# Fitting a nanobody to a von Hippel-Lindau protein

The starting design is a 113-residue nanobody that rests its three binding loops, the CDRs, against a patch of strands and loops on its target. That target is the von Hippel-Lindau disease tumor suppressor protein from Actinoplanes xinjiangensis, or possibly one domain of it. All structures here are computed, and every binding outcome is a prediction drawn from them rather than a measurement.

Target sequence: MVTVLSAQREKDLRSIETDKRTEIDFVNHRDESVVIYWLDYQGARERYLVLDSGDARQQPTFVGHPWVITTMGGHSLAVVLPADRPAQATIT

Starting nanobody: QVQLVESGGGLVQPGRSLRLSCAASGYTHRILYAAWYRQAPGKQRELVASILYSGSAKYADSVKGRFTISRDNGKNTVYLQMNSLKPEDTAVYYCNVYIDDYWGQGTQVTVSS

The two are predicted to dock like this:
């Protein structure tokens, strides 16, 4: 099960380099598109995709790599931490 | 569209060296993990070496001290320097890039007298 954190946690998080592979299945249950960012090794956002309402994307990643979800207007919704095995993250 | 192109394979005598290259074109993100795998006829594909974005590398026991994986992040290119080649190194060598799990078509390395 992925860990979902408050968007305010973004400022204290960054990816930790590892070779431990995992996956997040992002599922957008909002009635609007969202933007999904990877937080790099310095805590800076790197944009990976826009996920339209009702869509899903299986995203390969690594354990210890935080992801940030925003609205199209830039409002931060959440930080998602991968599980140690592939798991779903439902965006509500 | 992402393409991984391996090059540098060939036929060499035992004890010689080859340098393999894997160029990633069309990939717009940083390569966080890259690896070389090899597959000899009748064998399962095996991990030879892997490298992280920082340059931190791991090797299969069978190639430690002889092979070196490296990367040039400015060129989105990963290398495998293969020294002191042995007949048992004969295989098709594949480059793999993660995230998105892209693979190249492979390059043949044959070590034979």
């Amino acid at each position: 099960m992925v860990t979902v954190l408050s968007a305010q946690r973004e400022k204290d998080l960054r990816s930790i380099e590892t070779d431990k592979r995992t996956e997040i299945d992002f599922v957008n249950h909002r009635d609007e598109s969202v933007v999904i960012y990877w937080l790099d090794y310095q805590g800076a956002r790197e944009r990976y995709l826009v996920l339209d309402s009702g869509d899903a994307r299986q995203q390969p990643t690594f354990v210890g790599h935080p992801w940030v979800i925003t609205t199209m207007g830039g409002h931060s919704l959440a930080v998602v931490l991968p599980a140690d095995r592939p798991a779903q993250a439902t965006i509500t | 569209q992402v393409q991984l192109v391996e090059s540098g394979g060939g036929l060499v005598q035992p004890g010689r060296s080859l340098r393999l290259s894997c160029a990633a074109s069309g990939y717009t993100h940083r390569i966080l993990y890259a690896a070389w795998y090899r597959q000899a006829p009748g064998k399962q594909r095996e991990l030879v070496a892997s490298i992280l974005y920082s340059g931190s590398a791991k090797y299969a026991d069978s190639v430690k001290g002889r092979f070196t994986i490296s990367r040039d992040n400015g060129k989105n290119t990963v290398y495998l320097q293969m020294n002191s080649l042995k007949p048992e190194d004969t295989a098709v060598y594949y480059c793999n890039v993660y995230i998105d799990d892209y693979w190249g078509q492979g390059t043949q390395v044959t070590v034979s007298s």

Residues are numbered sequentially along each chain, without an antibody numbering scheme. In the nanobody's CDR1, Leu32 nestles against the target's aromatic Trp38, Tyr41 and Phe62, while Tyr33 lies across target Asp19, Arg21 and Phe62. Nearby, binder His29 meets target Glu46 and Tyr48, and binder Arg30 forms salt bridges with target Asp40 and Glu46.

CDR2 holds the target loop running from Glu17 to Asp19, using its own Leu52, Tyr53, Ser54 and Lys58. From CDR3, Asn96 and Tyr98 reach target Arg21. Each step below alters the best nanobody so far, called the working design, and is judged against it.

## 1. L52F

Q: Is predicted binding to the target diminished in the L52F variant?

A: Yes, diminished. Leu52 in CDR2 sits against target Glu17, Thr18 and Asp19. With phenylalanine there, the complex has no reliable modelled arrangement, so the new contacts are unknown. The rigid ring may be too bulky for this loop. Leucine stays.

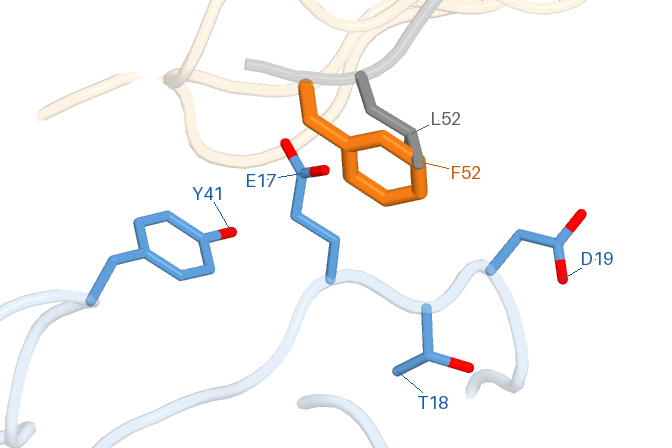
L52F beside target Glu17, Thr18, Asp19 and Tyr41, with the old side chain in gray, the new one in orange and target residues in blue. Here and below, any dashes link polar atoms that lie close in one sampled model; the description keeps to bonds found in a majority of the models.

## 2. Y98F

Q: True or false: Y98F strengthens predicted binding to the target.

A: False; it is essentially unchanged. Tyr98 in CDR3 touches target Arg21, Pro60, Thr61 and Phe62 and hydrogen-bonds to the backbone of Thr22. Phenylalanine, which lacks the hydroxyl, keeps only the Thr61 and Phe62 contacts, suggesting that the hydrogen bond adds little overall. The substitution is not carried forward.

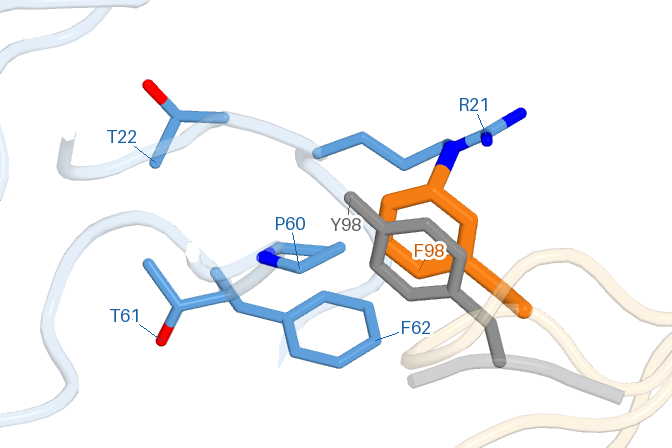
Y98F with target Arg21, Thr22, Pro60, Thr61 and Phe62.

## 3. I99S

Q: Is the I99S variant predicted to bind less well than the working design?

A: No, it is predicted to bind better. Ile99 in CDR3 only grazes target Tyr48, Gln59 and Pro60, and serine makes no lasting contact, so contacts alone don't explain the gain. Perhaps a small polar residue is easier to accommodate than a poorly buried hydrophobic one. I99S joins the working design.

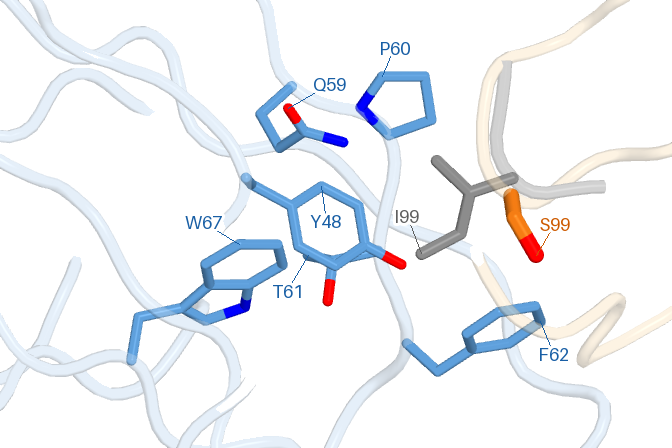
I99S near target Tyr48, Gln59, Pro60, Thr61, Phe62 and Trp67.

## 4. H29M and Y53F

Q: Is predicted binding diminished in the variant carrying H29M and Y53F?

A: Yes, sharply. His29 in CDR1 hydrogen-bonds to target Glu46 and leans on Tyr48. Tyr53 in CDR2 rests against target Tyr41 and makes a backbone hydrogen bond to Glu17. The variant cannot be placed with confidence. Both substitutions remove polar groups, and either or both could be responsible. Neither is kept.

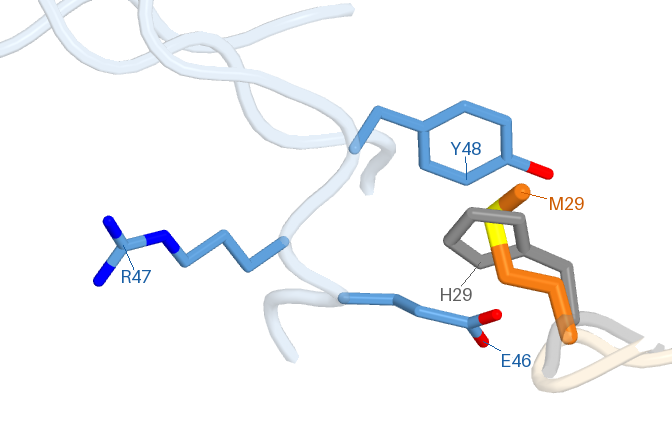
H29M beside target Glu46, Arg47 and Tyr48.

## 5. L52F

Q: True or false: with Ser99 now in the nanobody, L52F strengthens predicted binding.

A: False; it gets far weaker. Once again, leucine's fit against target Glu17, Thr18 and Asp19 gives way to an uncertain complex. The change in CDR3 has apparently done nothing to make a ring acceptable at this CDR2 position, and Leu52 remains.

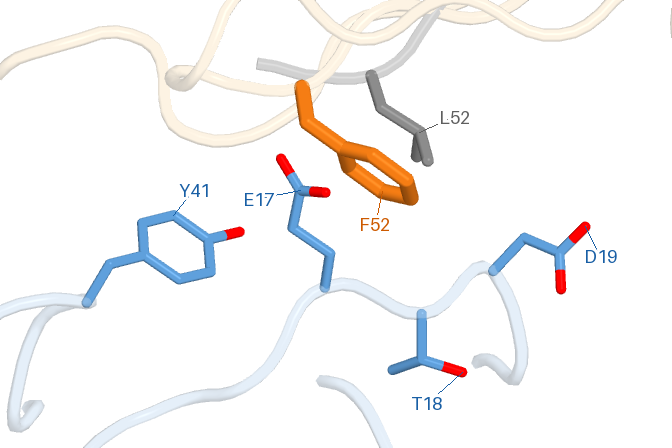
L52F with target Glu17, Thr18, Asp19 and Tyr41.

## 6. D101N

Q: Is the D101N variant expected to bind less well than the working design?

A: No, it is expected to bind better. Asp101 in CDR3 has no consistent partner on the target, whereas asparagine settles against target Pro60. The side chains are similar in size, so losing the charge plausibly makes it cheaper to shed water beside the nonpolar proline ring. D101N is carried forward.

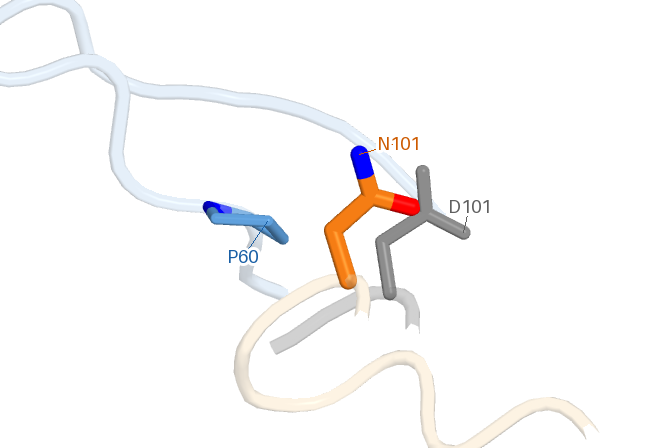
D101N next to target Pro60.

## 7. Y33H

Q: Is modelled binding diminished in the Y33H variant?

A: Yes, greatly. Tyr33 in CDR1 spans target Asp19, Arg21 and Phe62. Histidine keeps Asp19 and Phe62 but lets go of Arg21, and binder Tyr98 also loses touch with target Phe62. The smaller, more polar ring seems to support this shared packing poorly. The working design is unchanged.

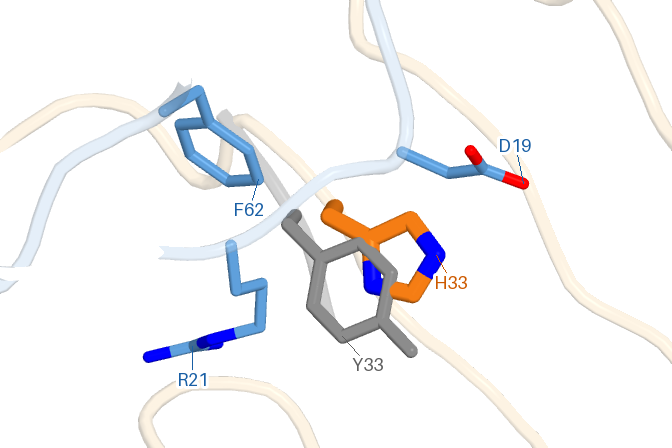
Y33H among target Asp19, Arg21 and Phe62.

## 8. H29F and L32V

Q: True or false: H29F and L32V together strengthen predicted binding.

A: False; it gets much weaker, and no trustworthy arrangement emerges for this CDR1 pair. Phenylalanine cannot reproduce histidine's hydrogen bond to target Glu46, and valine may fall short of target Trp38, Tyr41 and Phe62, which leucine reaches. The two effects cannot be separated, and both substitutions are dropped.

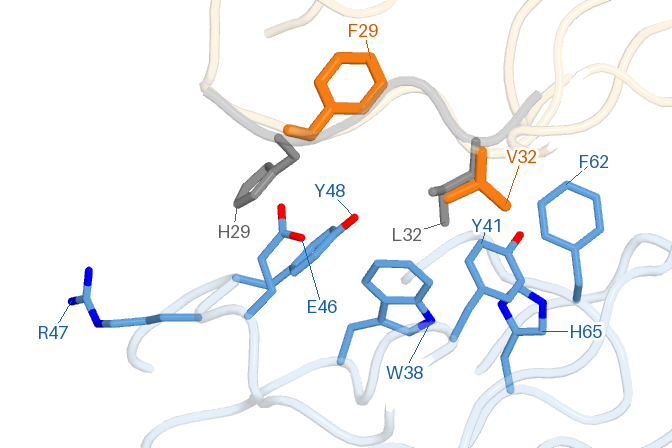
L32V and H29F with target Trp38, Tyr41, Glu46, Tyr48 and Phe62.

## 9. D100E

Q: Is the D100E variant predicted to bind less well than the working design?

A: No, about as well. Asp100 in CDR3 contacts target Tyr48 and hydrogen-bonds to Gln59. The longer glutamate instead lies against target Arg21 and forms a salt bridge with it. One set of interactions appears to replace another of similar worth, and Asp100 stays.

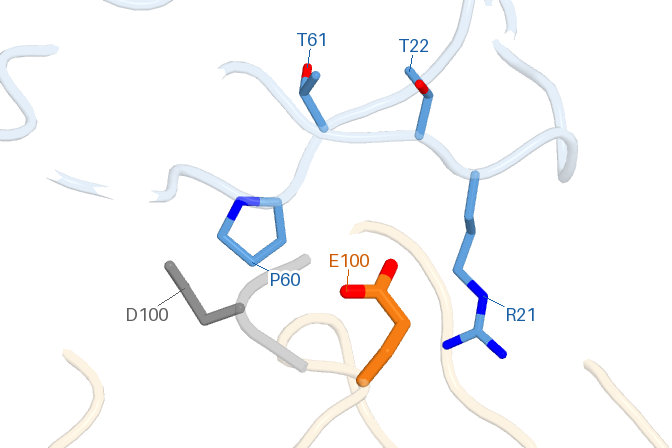
D100E, with the old binder laid onto the new pose, near target Arg21, Thr22, Pro60 and Thr61.

## 10. Y53R

Q: Is predicted binding diminished in the Y53R variant?

A: Yes, severely. Tyr53 in CDR2 meets target Tyr41 and forms a backbone hydrogen bond to Glu17, while the arginine variant's placement is unresolved. A positive charge might seem to suit the acidic residues nearby, but the result suggests it cannot stand in for tyrosine's packing. Tyr53 is retained.

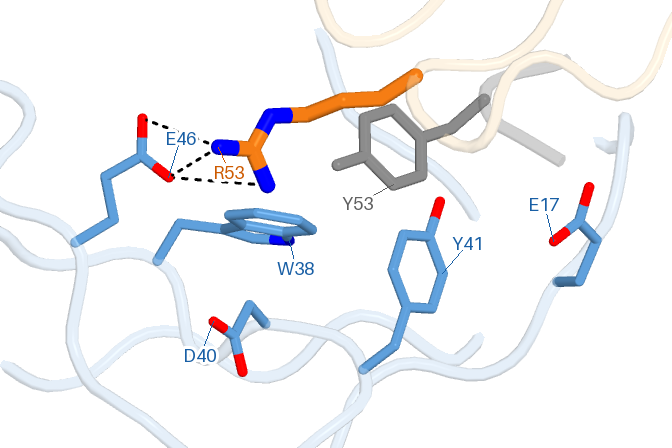
Y53R with target Glu17, Trp38, Asp40, Tyr41 and Glu46.

## 11. Y27M

Q: True or false: Y27M strengthens computed binding.

A: False; it is essentially unchanged. Neither tyrosine nor methionine at this CDR1 position keeps hold of the target, which is probably why trading a ring for a flexible chain matters so little. The working design keeps Tyr27.

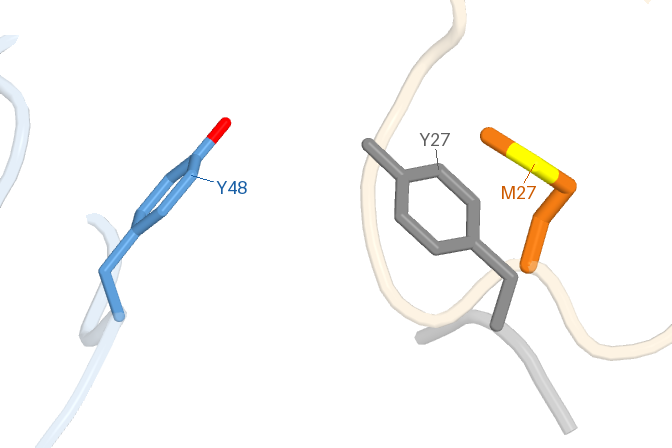
Y27M with target Tyr48.

## 12. Y27V

Q: Is the Y27V variant expected to bind less well than the working design?

A: No, roughly as well. Valine also lacks a stable target contact, though its CDR1 neighbours adjust. Binder His29 now touches target Glu46 without hydrogen-bonding to it, and bonds to the backbone of target Arg47 instead. Binder Arg30 loses its packing against target Asp40. These shifts seem to balance, and Y27V is set aside.

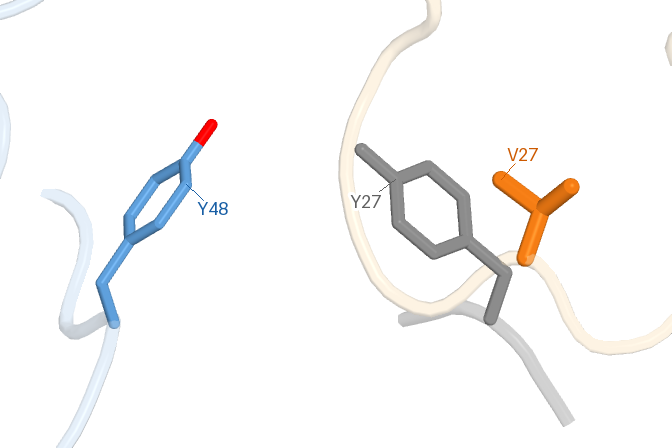
Y27V with target Tyr48.

## 13. Y98F and S99A

Q: Is predicted binding diminished when Y98F and S99A are combined?

A: Yes, diminished. In CDR3, residue 98 loses target Arg21, Pro60 and the hydrogen bond to Thr22, keeping only Phe62. The working design's Ser99 by now makes a backbone hydrogen bond to target Gln59, whereas alanine merely brushes Pro60. Y98F alone is neutral in step 2, which hints at alanine or the combination, but that comparison uses an earlier design. Neither is adopted.

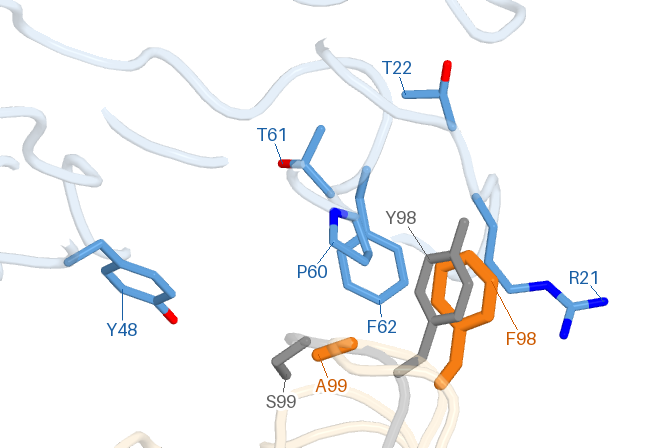
Y98F and S99A near target Arg21, Thr22, Tyr48, Pro60 and Phe62.

## 14. Y33L and Y98I

Q: True or false: Y33L and Y98I together strengthen predicted binding.

A: True, it improves. Leu33 in CDR1 preserves tyrosine's contacts with target Asp19, Arg21 and Phe62 and adds a backbone hydrogen bond to Arg21. Ile98 in CDR3 gives up tyrosine's packing and its bond to target Thr22, but also gains a backbone hydrogen bond to Arg21. Smaller aliphatic side chains may let that arginine approach the nanobody's main chain. Neither substitution can be credited alone, and both enter the working design.

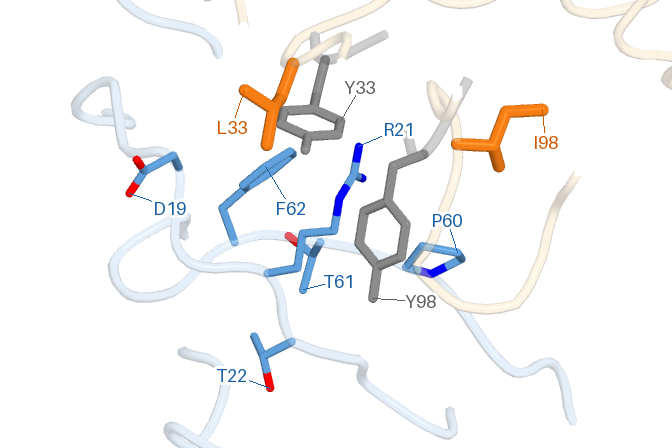
Y33L and Y98I around target Asp19, Arg21, Thr22, Pro60 and Phe62.

## 15. L32F

Q: Is the L32F variant predicted to bind less well than the working design?

A: Yes, far less well. Leu32 in CDR1 fits against target Trp38, Tyr41 and Phe62, and phenylalanine leaves no dependable picture of the complex. Aromatic clusters often welcome another ring, but this one may lack the room. Leucine stays.

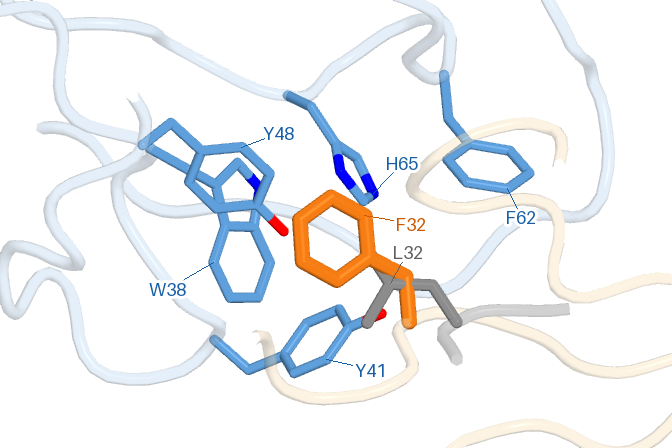
L32F among target Trp38, Tyr41, Tyr48, Phe62 and His65.

## 16. L32S and S99T

Q: Is modelled binding diminished in the variant with L32S and S99T?

A: Yes, by a wide margin. In the working design, Leu32 meets the target's aromatic cluster and Ser99 rests on target Pro60; the variant's contacts are too uncertain to read. Serine at 32 likely sacrifices hydrophobic packing, though threonine's extra methyl group in CDR3 could also contribute. Both are discarded.

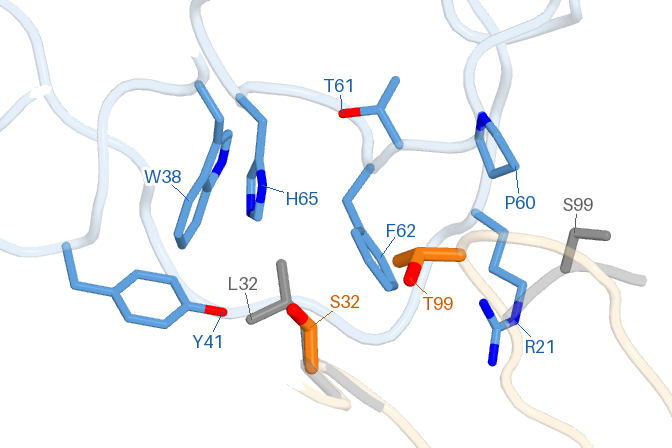
S99T and L32S, with the variant laid onto the earlier design's pose, near target Trp38, Tyr41, Pro60 and Phe62.

## 17. L32I

Q: True or false: L32I strengthens predicted binding.

A: False; it gets weaker. Isoleucine still reaches target Trp38, Tyr41 and Phe62 from CDR1, but binder Tyr53 loses its backbone hydrogen bond to target Glu17. Isoleucine is leucine's size and branches closer to the backbone, so shape alone may shift how the neighbouring loop sits. Leu32 is retained.

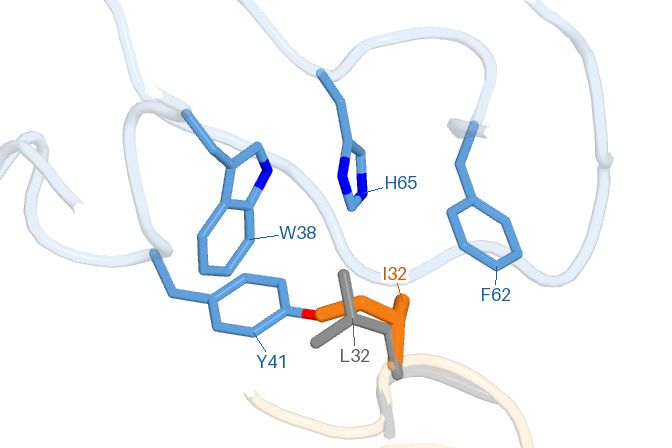
L32I against target Trp38, Tyr41, Phe62 and His65.

## 18. S99L

Q: Is the S99L variant expected to bind less well than the working design?

A: Yes, much less well. Ser99 in CDR3 lies against target Pro60, while leucine contacts target Tyr48, Thr61 and Phe62 instead. That new packing doesn't itself explain the loss. Together with step 3, the result suggests that hydrophobic bulk here disturbs the seating of CDR3. Serine stays.

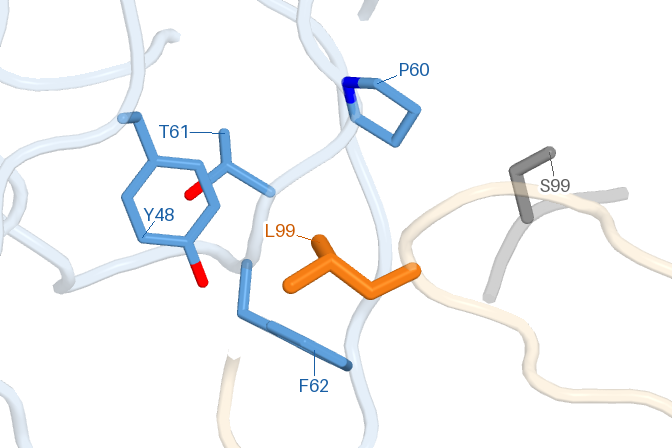
S99L, with the old binder laid onto the new pose, near target Tyr48, Pro60, Thr61 and Phe62.

## What this target wants from a binder

The best design overall comes from step 14 and carries Y33L, Y98I, I99S and D101N. It is predicted to bind far better than the starting nanobody, and its interface is modelled with confidence.

Final nanobody: QVQLVESGGGLVQPGRSLRLSCAASGYTHRILLAAWYRQAPGKQRELVASILYSGSAKYADSVKGRFTISRDNGKNTVYLQMNSLKPEDTAVYYCNVISDNYWGQGTQVTVSS

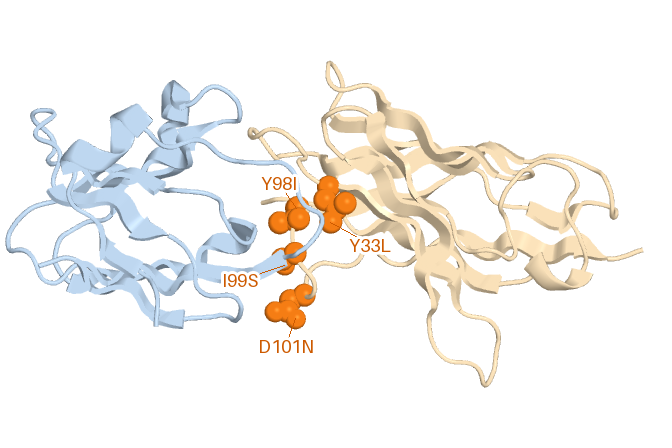
The final complex, with the target in pale blue, the binder in pale orange and the side chains that differ from the start as orange spheres.

The predictions favor a core of medium-sized hydrophobic side chains. Binder Leu32 suits target Trp38, Tyr41 and Phe62, where even isoleucine does worse. Binder Leu52 fits the target's Glu17 to Asp19 loop, and binder Tyr53 supplies a ring against target Tyr41. Around target Arg21, the favored pair is binder Leu33 and Ile98, which make backbone hydrogen bonds to it, joined by a hydrogen bond from binder Asn96 and a salt bridge from binder Asp100.

Polar residues surround that core. Binder Arg30 pairs with target Asp40 and Glu46, binder Lys58 with target Asp19, and binder Ser54 with target Glu17, although no step tests these positions. Binder His29 rests on target Tyr48 and is never changed alone. Beside target Pro60, the predictions prefer a small serine at binder position 99 and a neutral asparagine at 101, while position 27 appears tolerant.

In the binder, they argue against phenylalanine at 32 or 52, histidine at 33, arginine at 53 and bulky hydrophobic residues at 99. On this surface, they favor a close match of shape over a larger side chain.